# Minibinder design against the ferric uptake regulation protein

The site on the bacterial ferric uptake regulation protein posed a mixed chemical problem. Leucines and a tyrosine lay among charged side chains, beside a glycine-rich loop and a stretch of β-strand, so a binder had to cover greasy surface without burying unpaired polar groups. All structures and binding effects described here were predicted by computation, and none was measured.

Target sequence: MRTDRWFSDVEEYVKNAGHFRIHDILLLMNQGGLSISRASVYRAIDKLLKSGKIVQVSNGKERYFEYVQEKIHYHFRCKKCGKLLEFFFENIEKAIKESSRKLKIILTDQKLVLEGYCSRCSRVRK

Starting binder: QNRLLNLIKIFIRLIARPGVKVTKENVEFLADKLKGFFDLSEKIKEEAKEVLEEARKAKSEKDLEKLYKKAEKIAKKAKKENGGAMIRNAV

Predicted starting complex, target first:
């Protein structure tokens, strides 16, 4: 038997969690009654970091982790309610690639944060 | 790639493990977390909560497969409501 029986469960969770902090996982496992130990969570996170499967990110005030994804995805923040959306549109990626080709630049990283008003707040704003 | 469906299925499997005692309060907490992660309506959250409640009583793989199908329906409803949005974290 593996000495870390919870690694796959932690990995599957973080693959699907979007942005997360370690204590969010610990709280979930404890308050959700899922009975995964603190030590198992930390071992899994350490293993995922060392293998490059998760990375640390920052939004300026807080540090989060995210699972490394093959597809580029973007963030939207609502200026009124603070709602944060994660989204992906293939047409945006195609436009960026075409523009970089026309400009003859090489993009090695893409970090895009859009701001505006979410569907709820845009109905009220005007 | 449907993160909501995957997380519901993960929670179903973990809740249904032999020897694990997940309470109704625990299920409410998990359902509330799903709601916050995916910006679910209260109706969708309650449907997910009911599936997780049933997982507390699941005894066979056949029980789990039935629950997975219910989770698929929930995820489809949520996708329609959210226009394909994946993850939401309120600041």
């Amino acid at each position: 038997m593996r000495t870390d029986r919870w690694f796959s469960d932690v990995e599957e969770y973080v693959k699907n969690a979007g942005h997360f902090r370690i204590h969010d996982i610990l709280l979930l496992m404890n308050q959700g009654g899922l009975s995964i130990s603190r030590a198992s969570v930390y071992r899994a996170i350490d293993k995922l970091l060392k293998s490059g499967k998760i990375v640390q990110v920052s939004n300026g005030k807080e540090r989060y982790f995210e699972y490394v994804q093959e597809k580029i995805h973007y963030h939207f923040r609502c200026k009124k309610c603070g709602k944060l959306l994660e989204f992906f549109f293939e047409n945006i990626e195609k436009a960026i690639k075409e523009s970089s080709r026309k400009l003859k630049i090489i993009l090695t990283d893409q970090k895009l944060v859009l701001e505006g008003y979410c569907s709820r707040c845009s109905r009220v704003r005007k | 790639q449907n993160r909501l469906l995957n997380l519901i299925k993960i929670f179903i499997r973990l809740i249904a493990r032999p020897g694990v005692k997940v309470t109704k309060e625990n299920v409410e907490f998990l359902a509330d977390k799903l709601k916050g992660f995916f910006d679910l309506s209260e109706k969708i959250k309650e449907e997910a909560k009911e599936v997780l409640e049933e997982a507390r009583k699941a005894k066979s793989e056949k029980d789990l497969e039935k629950l997975y199908k219910k989770a698929e329906k929930i995820a489809k409803k949520a996708k329609k409501e959210n226009g394909g949005a994946m993850i939401r974290n309120a600041v």

The starting binder met the target mainly through two helices. Each mutant was made from, and compared with, the best design at that point, called the reference. All replacements were in the binder.

Mutant 1. Leu14Phe/Arg17Ser/Phe37Leu/Ala85Met changed residues that touched target Asp9 and Leu34 (Leu14), Trp6 (Arg17) and Tyr13 (Phe37); Ala85 had no steady partner. Predicted binding was about the same, and the reference stood. Phe14 met target Trp6, Gly33 and Leu34, Leu37 reached Ala17 and Met85 reached Phe89, while Ser17 lost contact. Gains and losses may have cancelled.

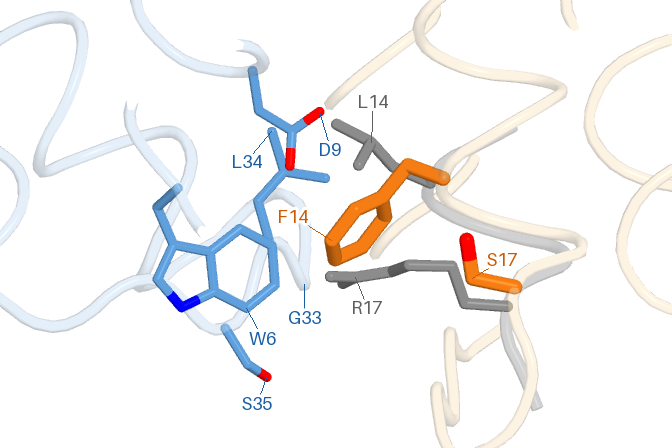
Leu14Phe and Arg17Ser near target Trp6, Asp9 and Leu34, with old side chains gray, new ones orange and target residues blue. In every panel, a dashed line is a polar contact in that particular model; a bond that most other predictions lack is treated as absent in the text.

Mutant 2. Asn6Leu/Leu14Glu/Val20Ile/Arg88Lys altered Asn6, hydrogen-bonded to target Asn16, along with Leu14 and two residues that only grazed the target. The mutant was predicted to bind far worse, with no reliable binding mode. Losing the hydrogen bond or placing an acid near target Asp9 could have been responsible.

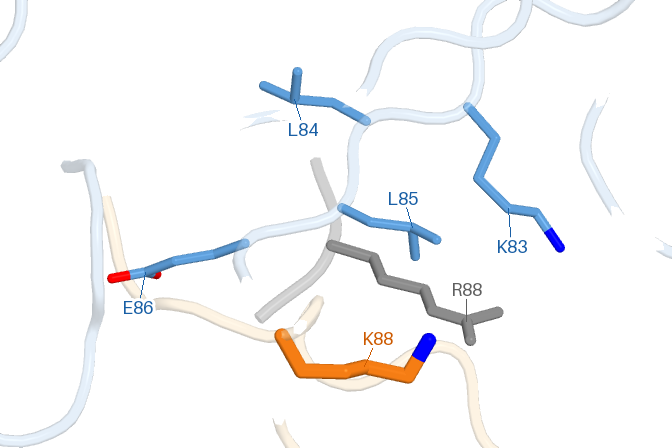
Arg88Lys, overlaid on the reference pose, beside target Leu84, Leu85 and Glu86.

Mutant 3. Asn26Gln lengthened a second-helix residue that hydrogen-bonded to the backbone of target Gln31 and lay against Gly32 and Gly33. It was predicted to bind worse. Gln26 kept only the contact with target Gly32, which binder Leu30 lost. The extra methylene probably put the amide out of register with the loop.

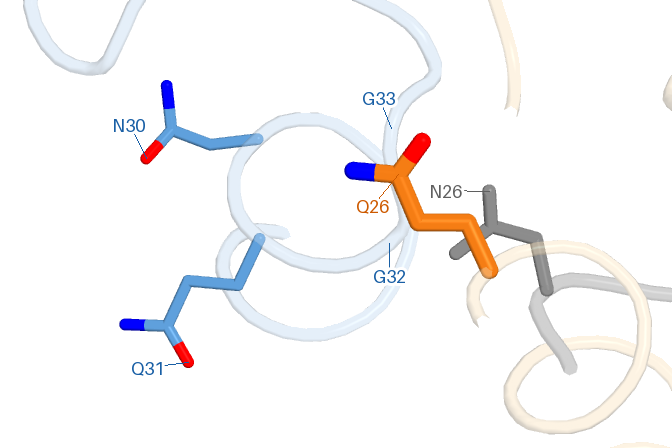
Asn26Gln beside target Gln31, Gly32 and Gly33.

Mutant 4. Phe11Leu/Ile15Leu/Lys33Phe/Ile87Tyr changed Phe11, which covered target Leu28 and Leu34, and Lys33, which rested on Leu28; both isoleucines were marginal contacts. Predicted binding was far worse, and no dependable complex emerged. Reshaping the cover over the target's leucines was a plausible cause, though no replacement was tested alone.

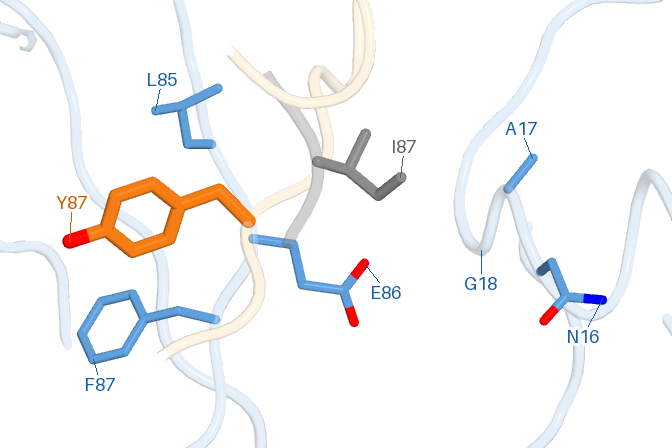
Ile87Tyr near target Ala17, Leu85 and Glu86.

Mutant 5. Arg88Ile replaced a strand residue that just brushed target Leu84 and Leu85. The prediction showed little change, so it was not kept. Ile88 contacted target His73, Glu86 and Phe87 and formed a backbone hydrogen bond with Glu86. Isoleucine suits strands, but these added contacts brought no evident benefit.

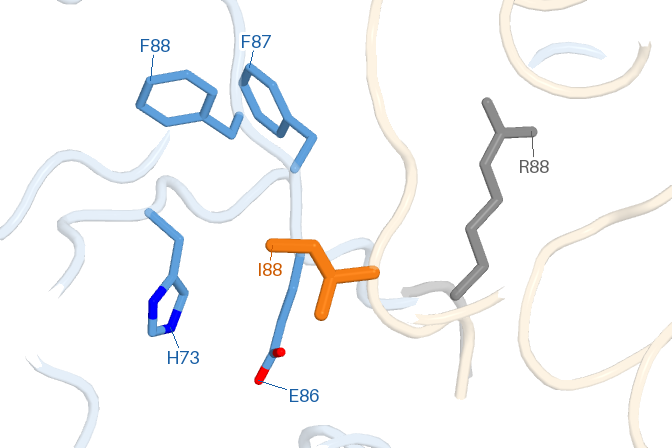
Arg88Ile near target His73, Glu86 and Phe87, with the old binder overlaid on the new pose.

Mutant 6. Leu7Ala trimmed a first-helix side chain seated against target Tyr13 and Asn16. This one replacement was predicted to bind far worse and left the binder without a credible position. Leu7 was probably an anchor, burying the tyrosine surface in a way that a methyl group could not.

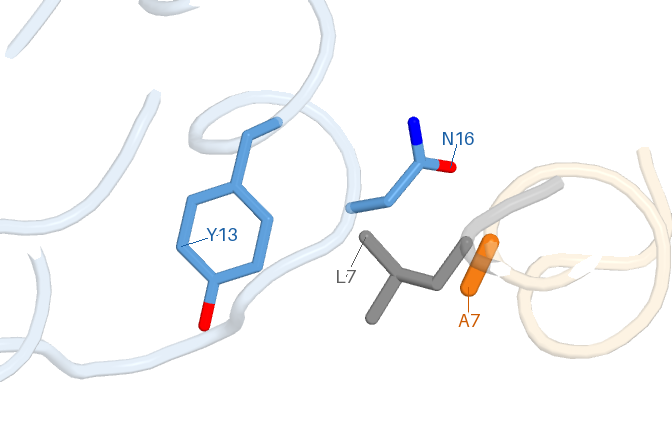
Leu7Ala opposite target Tyr13 and Asn16.

Mutant 7. Asn6Ser/Ile10Gly/Phe11Asn/Arg88Pro changed Arg88 and the first-helix partners of target Asn16 (Asn6), Glu12 (Ile10), and Leu28 and Leu34 (Phe11). The result was far worse predicted binding, without a settled pose. Much nonpolar surface was removed, and glycine and proline may also have destabilized the helix and strand, respectively.

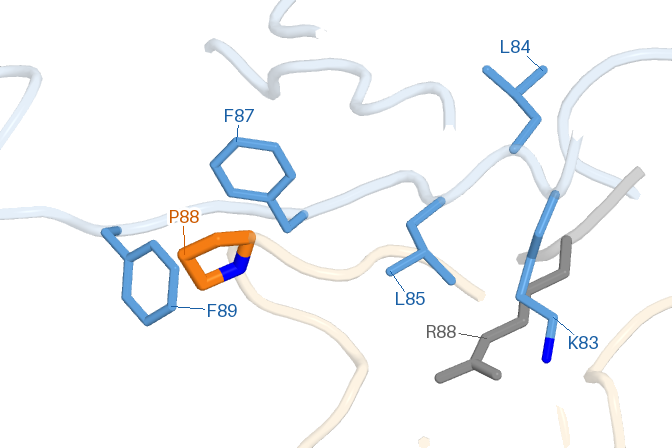
Arg88Pro, overlaid on the reference pose, near target Leu84, Leu85 and Phe87.

Mutant 8. Leu14Ala/Phe29Asn/Asp39Phe involved Leu14, the Phe29 ring against target Leu27, Leu28 and Gln31, and the Asp39 salt bridge to target Lys83. It was predicted to bind far worse, and its placement was uncertain. Two hydrophobic contacts and a charge pair were disturbed together, so their separate costs remained unknown.

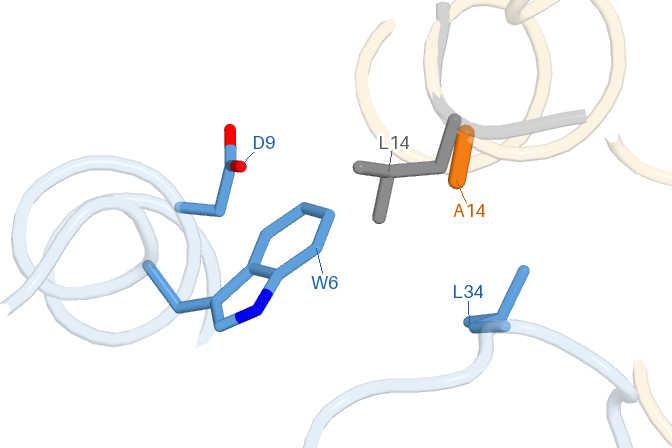
Leu14Ala, overlaid on the reference pose, near target Trp6, Asp9 and Leu34.

Mutant 9. Leu14Phe/Arg17Ser/Leu30Glu/Phe37Met revisited three positions from mutant 1 and changed Leu30, which touched target Leu28, Gly32 and Leu34. Binding was predicted to be far worse, with no trustworthy pose. The first two replacements had been tolerated before, so suspicion fell mainly on Glu30, a charge facing leucines, although Met37 could not be excluded.

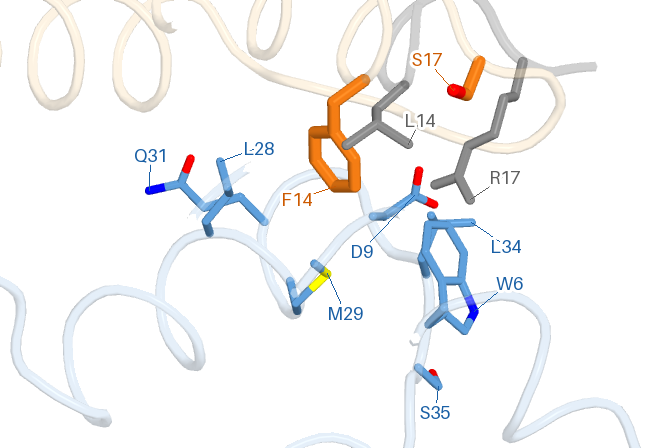
Leu14Phe and Arg17Ser near target Trp6, Asp9, Met29 and Leu34.

Mutant 10. Leu7Phe/Leu14Phe/Asn26Asp enlarged the residues on target Tyr13 and Leu34 and put an acid at the position bonded to the Gln31 backbone. This combination was predicted to bind far worse and found no convincing fit. Phe7 may have been too bulky, or Asp26 unable to replace the amide as a hydrogen-bond donor.

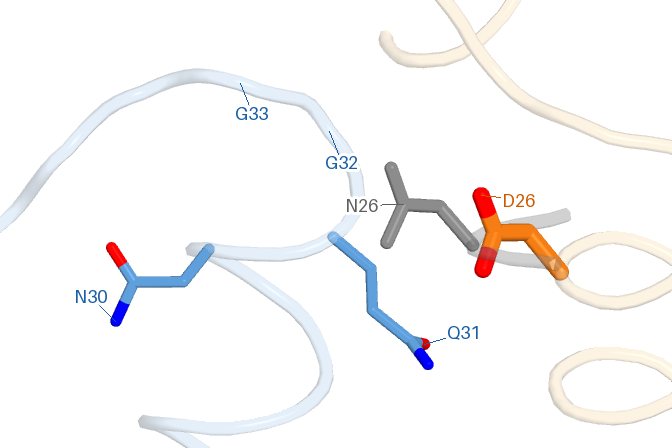
Asn26Asp beside target Gln31, Gly32 and Gly33.

Mutant 11. Phe29Tyr added a hydroxyl to the ring on target Leu27, Leu28 and Gln31. Predicted binding hardly moved, and Phe29 stayed. Tyr29 retained target Leu28 and Gln31 but lost Leu27, and the hydroxyl apparently found no partner.

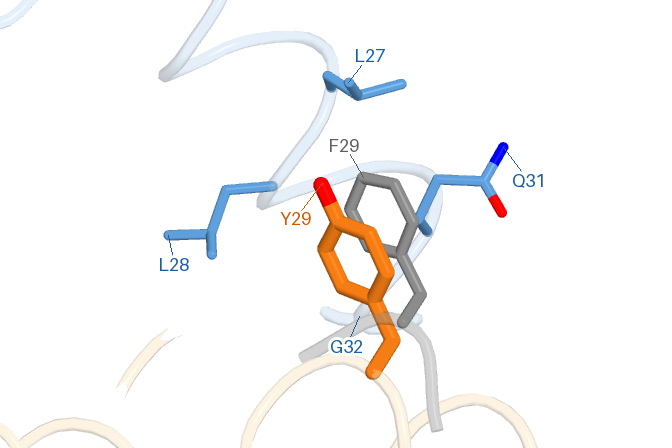
Phe29Tyr against target Leu27, Leu28 and Gln31.

Mutant 12. Arg88Asn shortened and neutralized the residue skimming target Leu84 and Leu85. It was predicted to bind better and became the reference. Asn88 lay against target Glu86. A small polar group may have fitted the strand more easily, but that contact alone did not explain the gain.

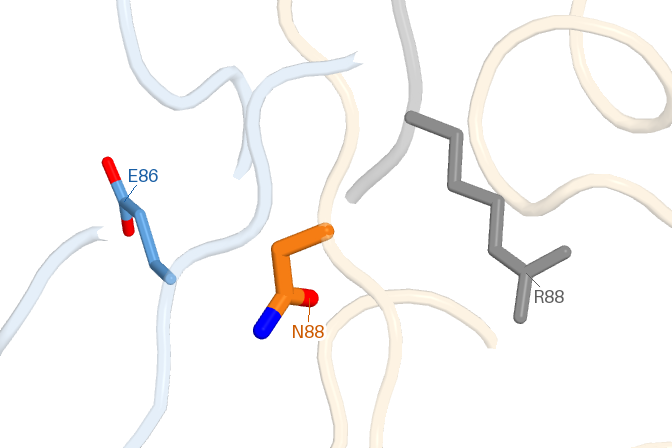
Arg88Asn beside target Glu86, with the old binder overlaid on the new pose.

Mutant 13. Asn88Lys returned a positive charge to the position now touching target Glu86. The mutant was predicted to bind worse, so Asn88 remained. Lys88 formed a backbone hydrogen bond with target Glu86 but no salt bridge, and binder Asp39 lost its pairing with target Lys83. Contacts shifted along the strand, suggesting a less favorable arrangement.

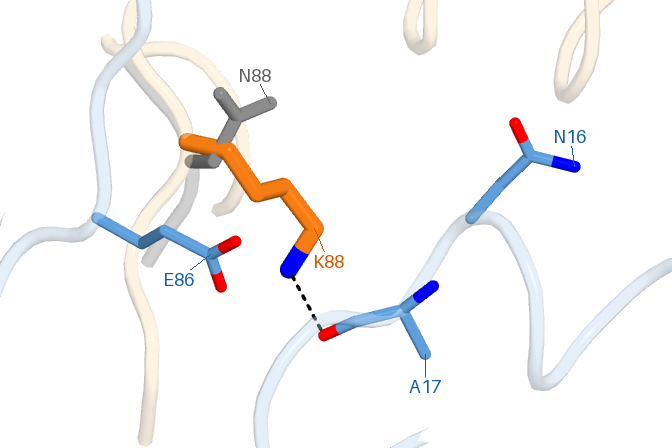
Asn88Lys near target Asn16, Ala17 and Glu86.

Mutant 14. Ile10Phe/Phe37Ile/Ala90Lys changed Ile10 on target Glu12, Phe37, by then without steady contact, and Ala90, which grazed target His19 and Leu84. Better binding was predicted, and all three were carried forward. Phe10 spanned target Asp9, Glu12 and Tyr13, Ile37 met Ala17, and Lys90 stayed peripheral. Binder Lys33 also gained a salt bridge to target Asp24. Fuller coverage of the target helix was a likely, though unisolated, contribution.

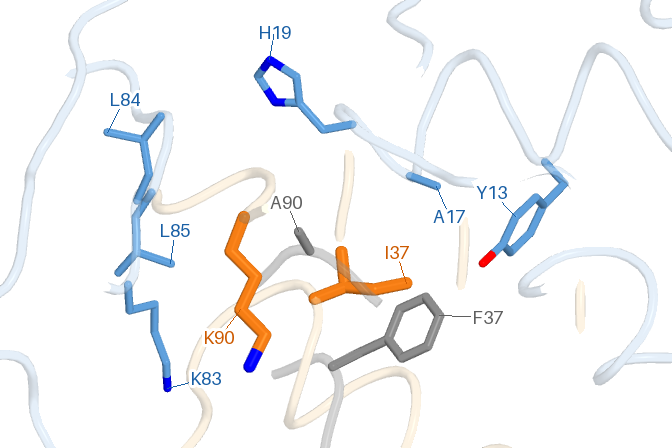
Ala90Lys and Phe37Ile near target Tyr13, Ala17, His19 and Leu84.

Mutant 15. Leu14Arg/Phe29Asn/Met86Phe/Lys90Glu changed Leu14 on target Leu34, Phe29 on Leu27, Leu28, Gln31 and Gly32, Met86, backbone-bonded to target Phe88, and the peripheral Lys90. It was predicted to bind about as well as the reference, which was retained. Arg14 formed salt bridges with target Asp9 and Glu12, and Glu90 with target Lys83. These may have offset Asn29 keeping only target Gln31 and binder residues 26 and 86 losing hydrogen bonds.

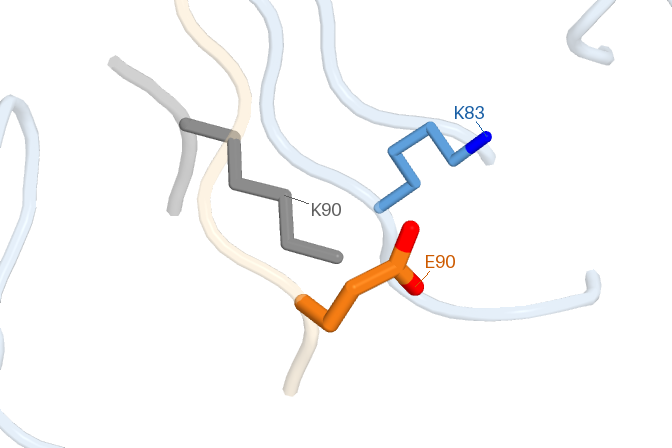
Lys90Glu beside target Lys83, with the old binder overlaid on the new pose.

Mutant 16. Gln1Thr replaced the first residue, which lightly touched target Asn16. No real difference in binding was predicted, and Gln1 stayed. Thr1 had no steady contact, as might be expected of a loose chain end.

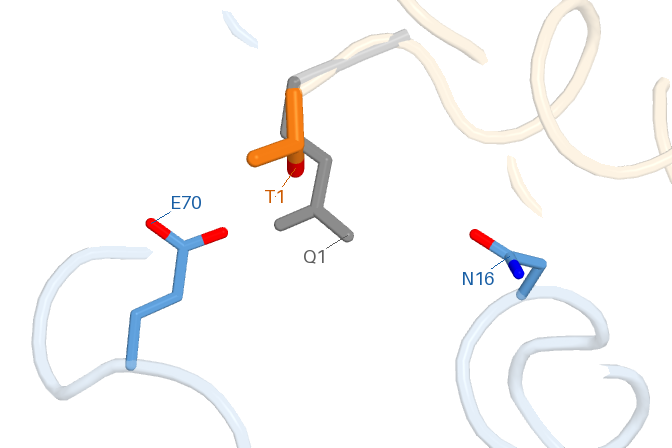
Gln1Thr near target Asn16 and Glu70.

Mutant 17. Val20Phe/Leu30Tyr/Asp39Glu/Met86Asn changed residues that grazed target Gly33 (Val20), touched Gly32 and Leu34 (Leu30), paired with Lys83 (Asp39) and bonded to the Phe88 backbone (Met86). The set was predicted to bind better and became the reference. Phe20 covered target Gln31, Gly32 and Leu34, while Tyr30 lay on Leu28 and Gln31 and hydrogen-bonded to the Leu28 backbone. Glu39 kept the salt bridge and reached target Leu85, and Asn86 kept the backbone bond. Together these probably outweighed the loss of binder Phe11's leucine contacts and Asn26's hydrogen bond.

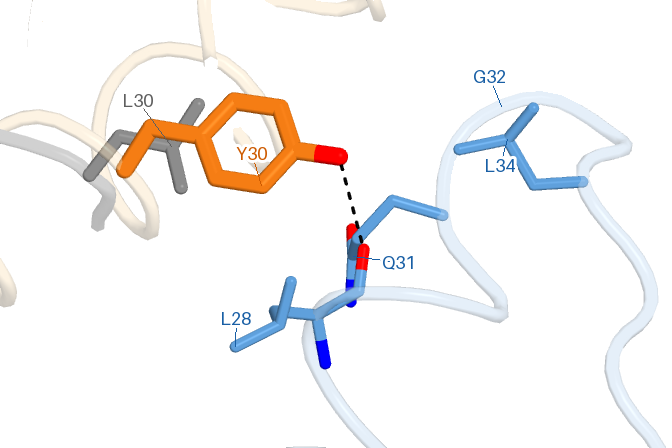
Leu30Tyr among target Leu28, Gln31, Gly32 and Leu34.

Mutant 18. Leu14Asn/Asn26Phe/Ala85Gly altered Leu14, then on target Met29 and Leu34, Asn26 on target Gln31, and the loosely contacting Ala85. Far worse binding was predicted, with no well-defined complex. A short amide may have suited the nonpolar patch poorly, or Phe26 may have crowded the loop.

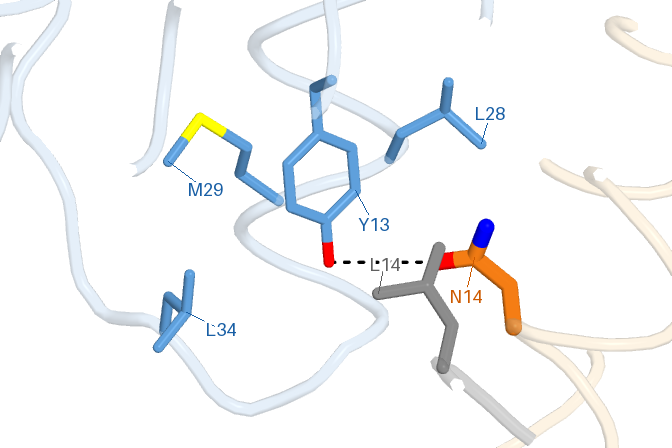
Leu14Asn near target Leu28, Met29 and Leu34.

The best design was mutant 17, which included the replacements from mutants 12 and 14 and was predicted to bind far better than the start, with a confidently modelled interface.

Final binder: QNRLLNLIKFFIRLIARPGFKVTKENVEFYADKLKGIFELSEKIKEEAKEVLEEARKAKSEKDLEKLYKKAEKIAKKAKKENGGANINNKV

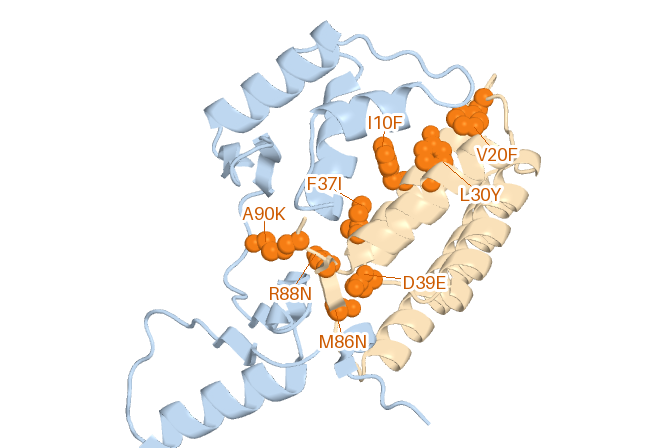
The final complex, with the target pale blue, the binder pale orange and side chains differing from the start as orange spheres.

Against target Tyr13 and its helix, the predictions favored hydrophobic side chains: Leu7, the clearest anchor, with Phe10, Phe11 and Ile37, and Asn6 bonded to target Asn16. Over target Leu27 to Leu34, they favored a cover of Leu14, Phe20, Phe29 and Tyr30, with asparagine preferred to glutamine at binder position 26. Position 14 also accepted phenylalanine or arginine in combination with other replacements.

Around the rim, the favored design matched charges: binder Arg13, Arg17, Lys33, Glu39 and Lys90 paired with target Glu12, Asp9, Asp24, Lys83 and Glu66, respectively. Binder residues 86, 88 and 90 made backbone bonds to the target strand, with asparagine preferred to arginine or lysine at 88. The predictions argued against shrinking Leu7 and, less certainly because other replacements came along, against small or acidic residues at 14, an acid at 30, and glycine or proline within the contacting helix and strand.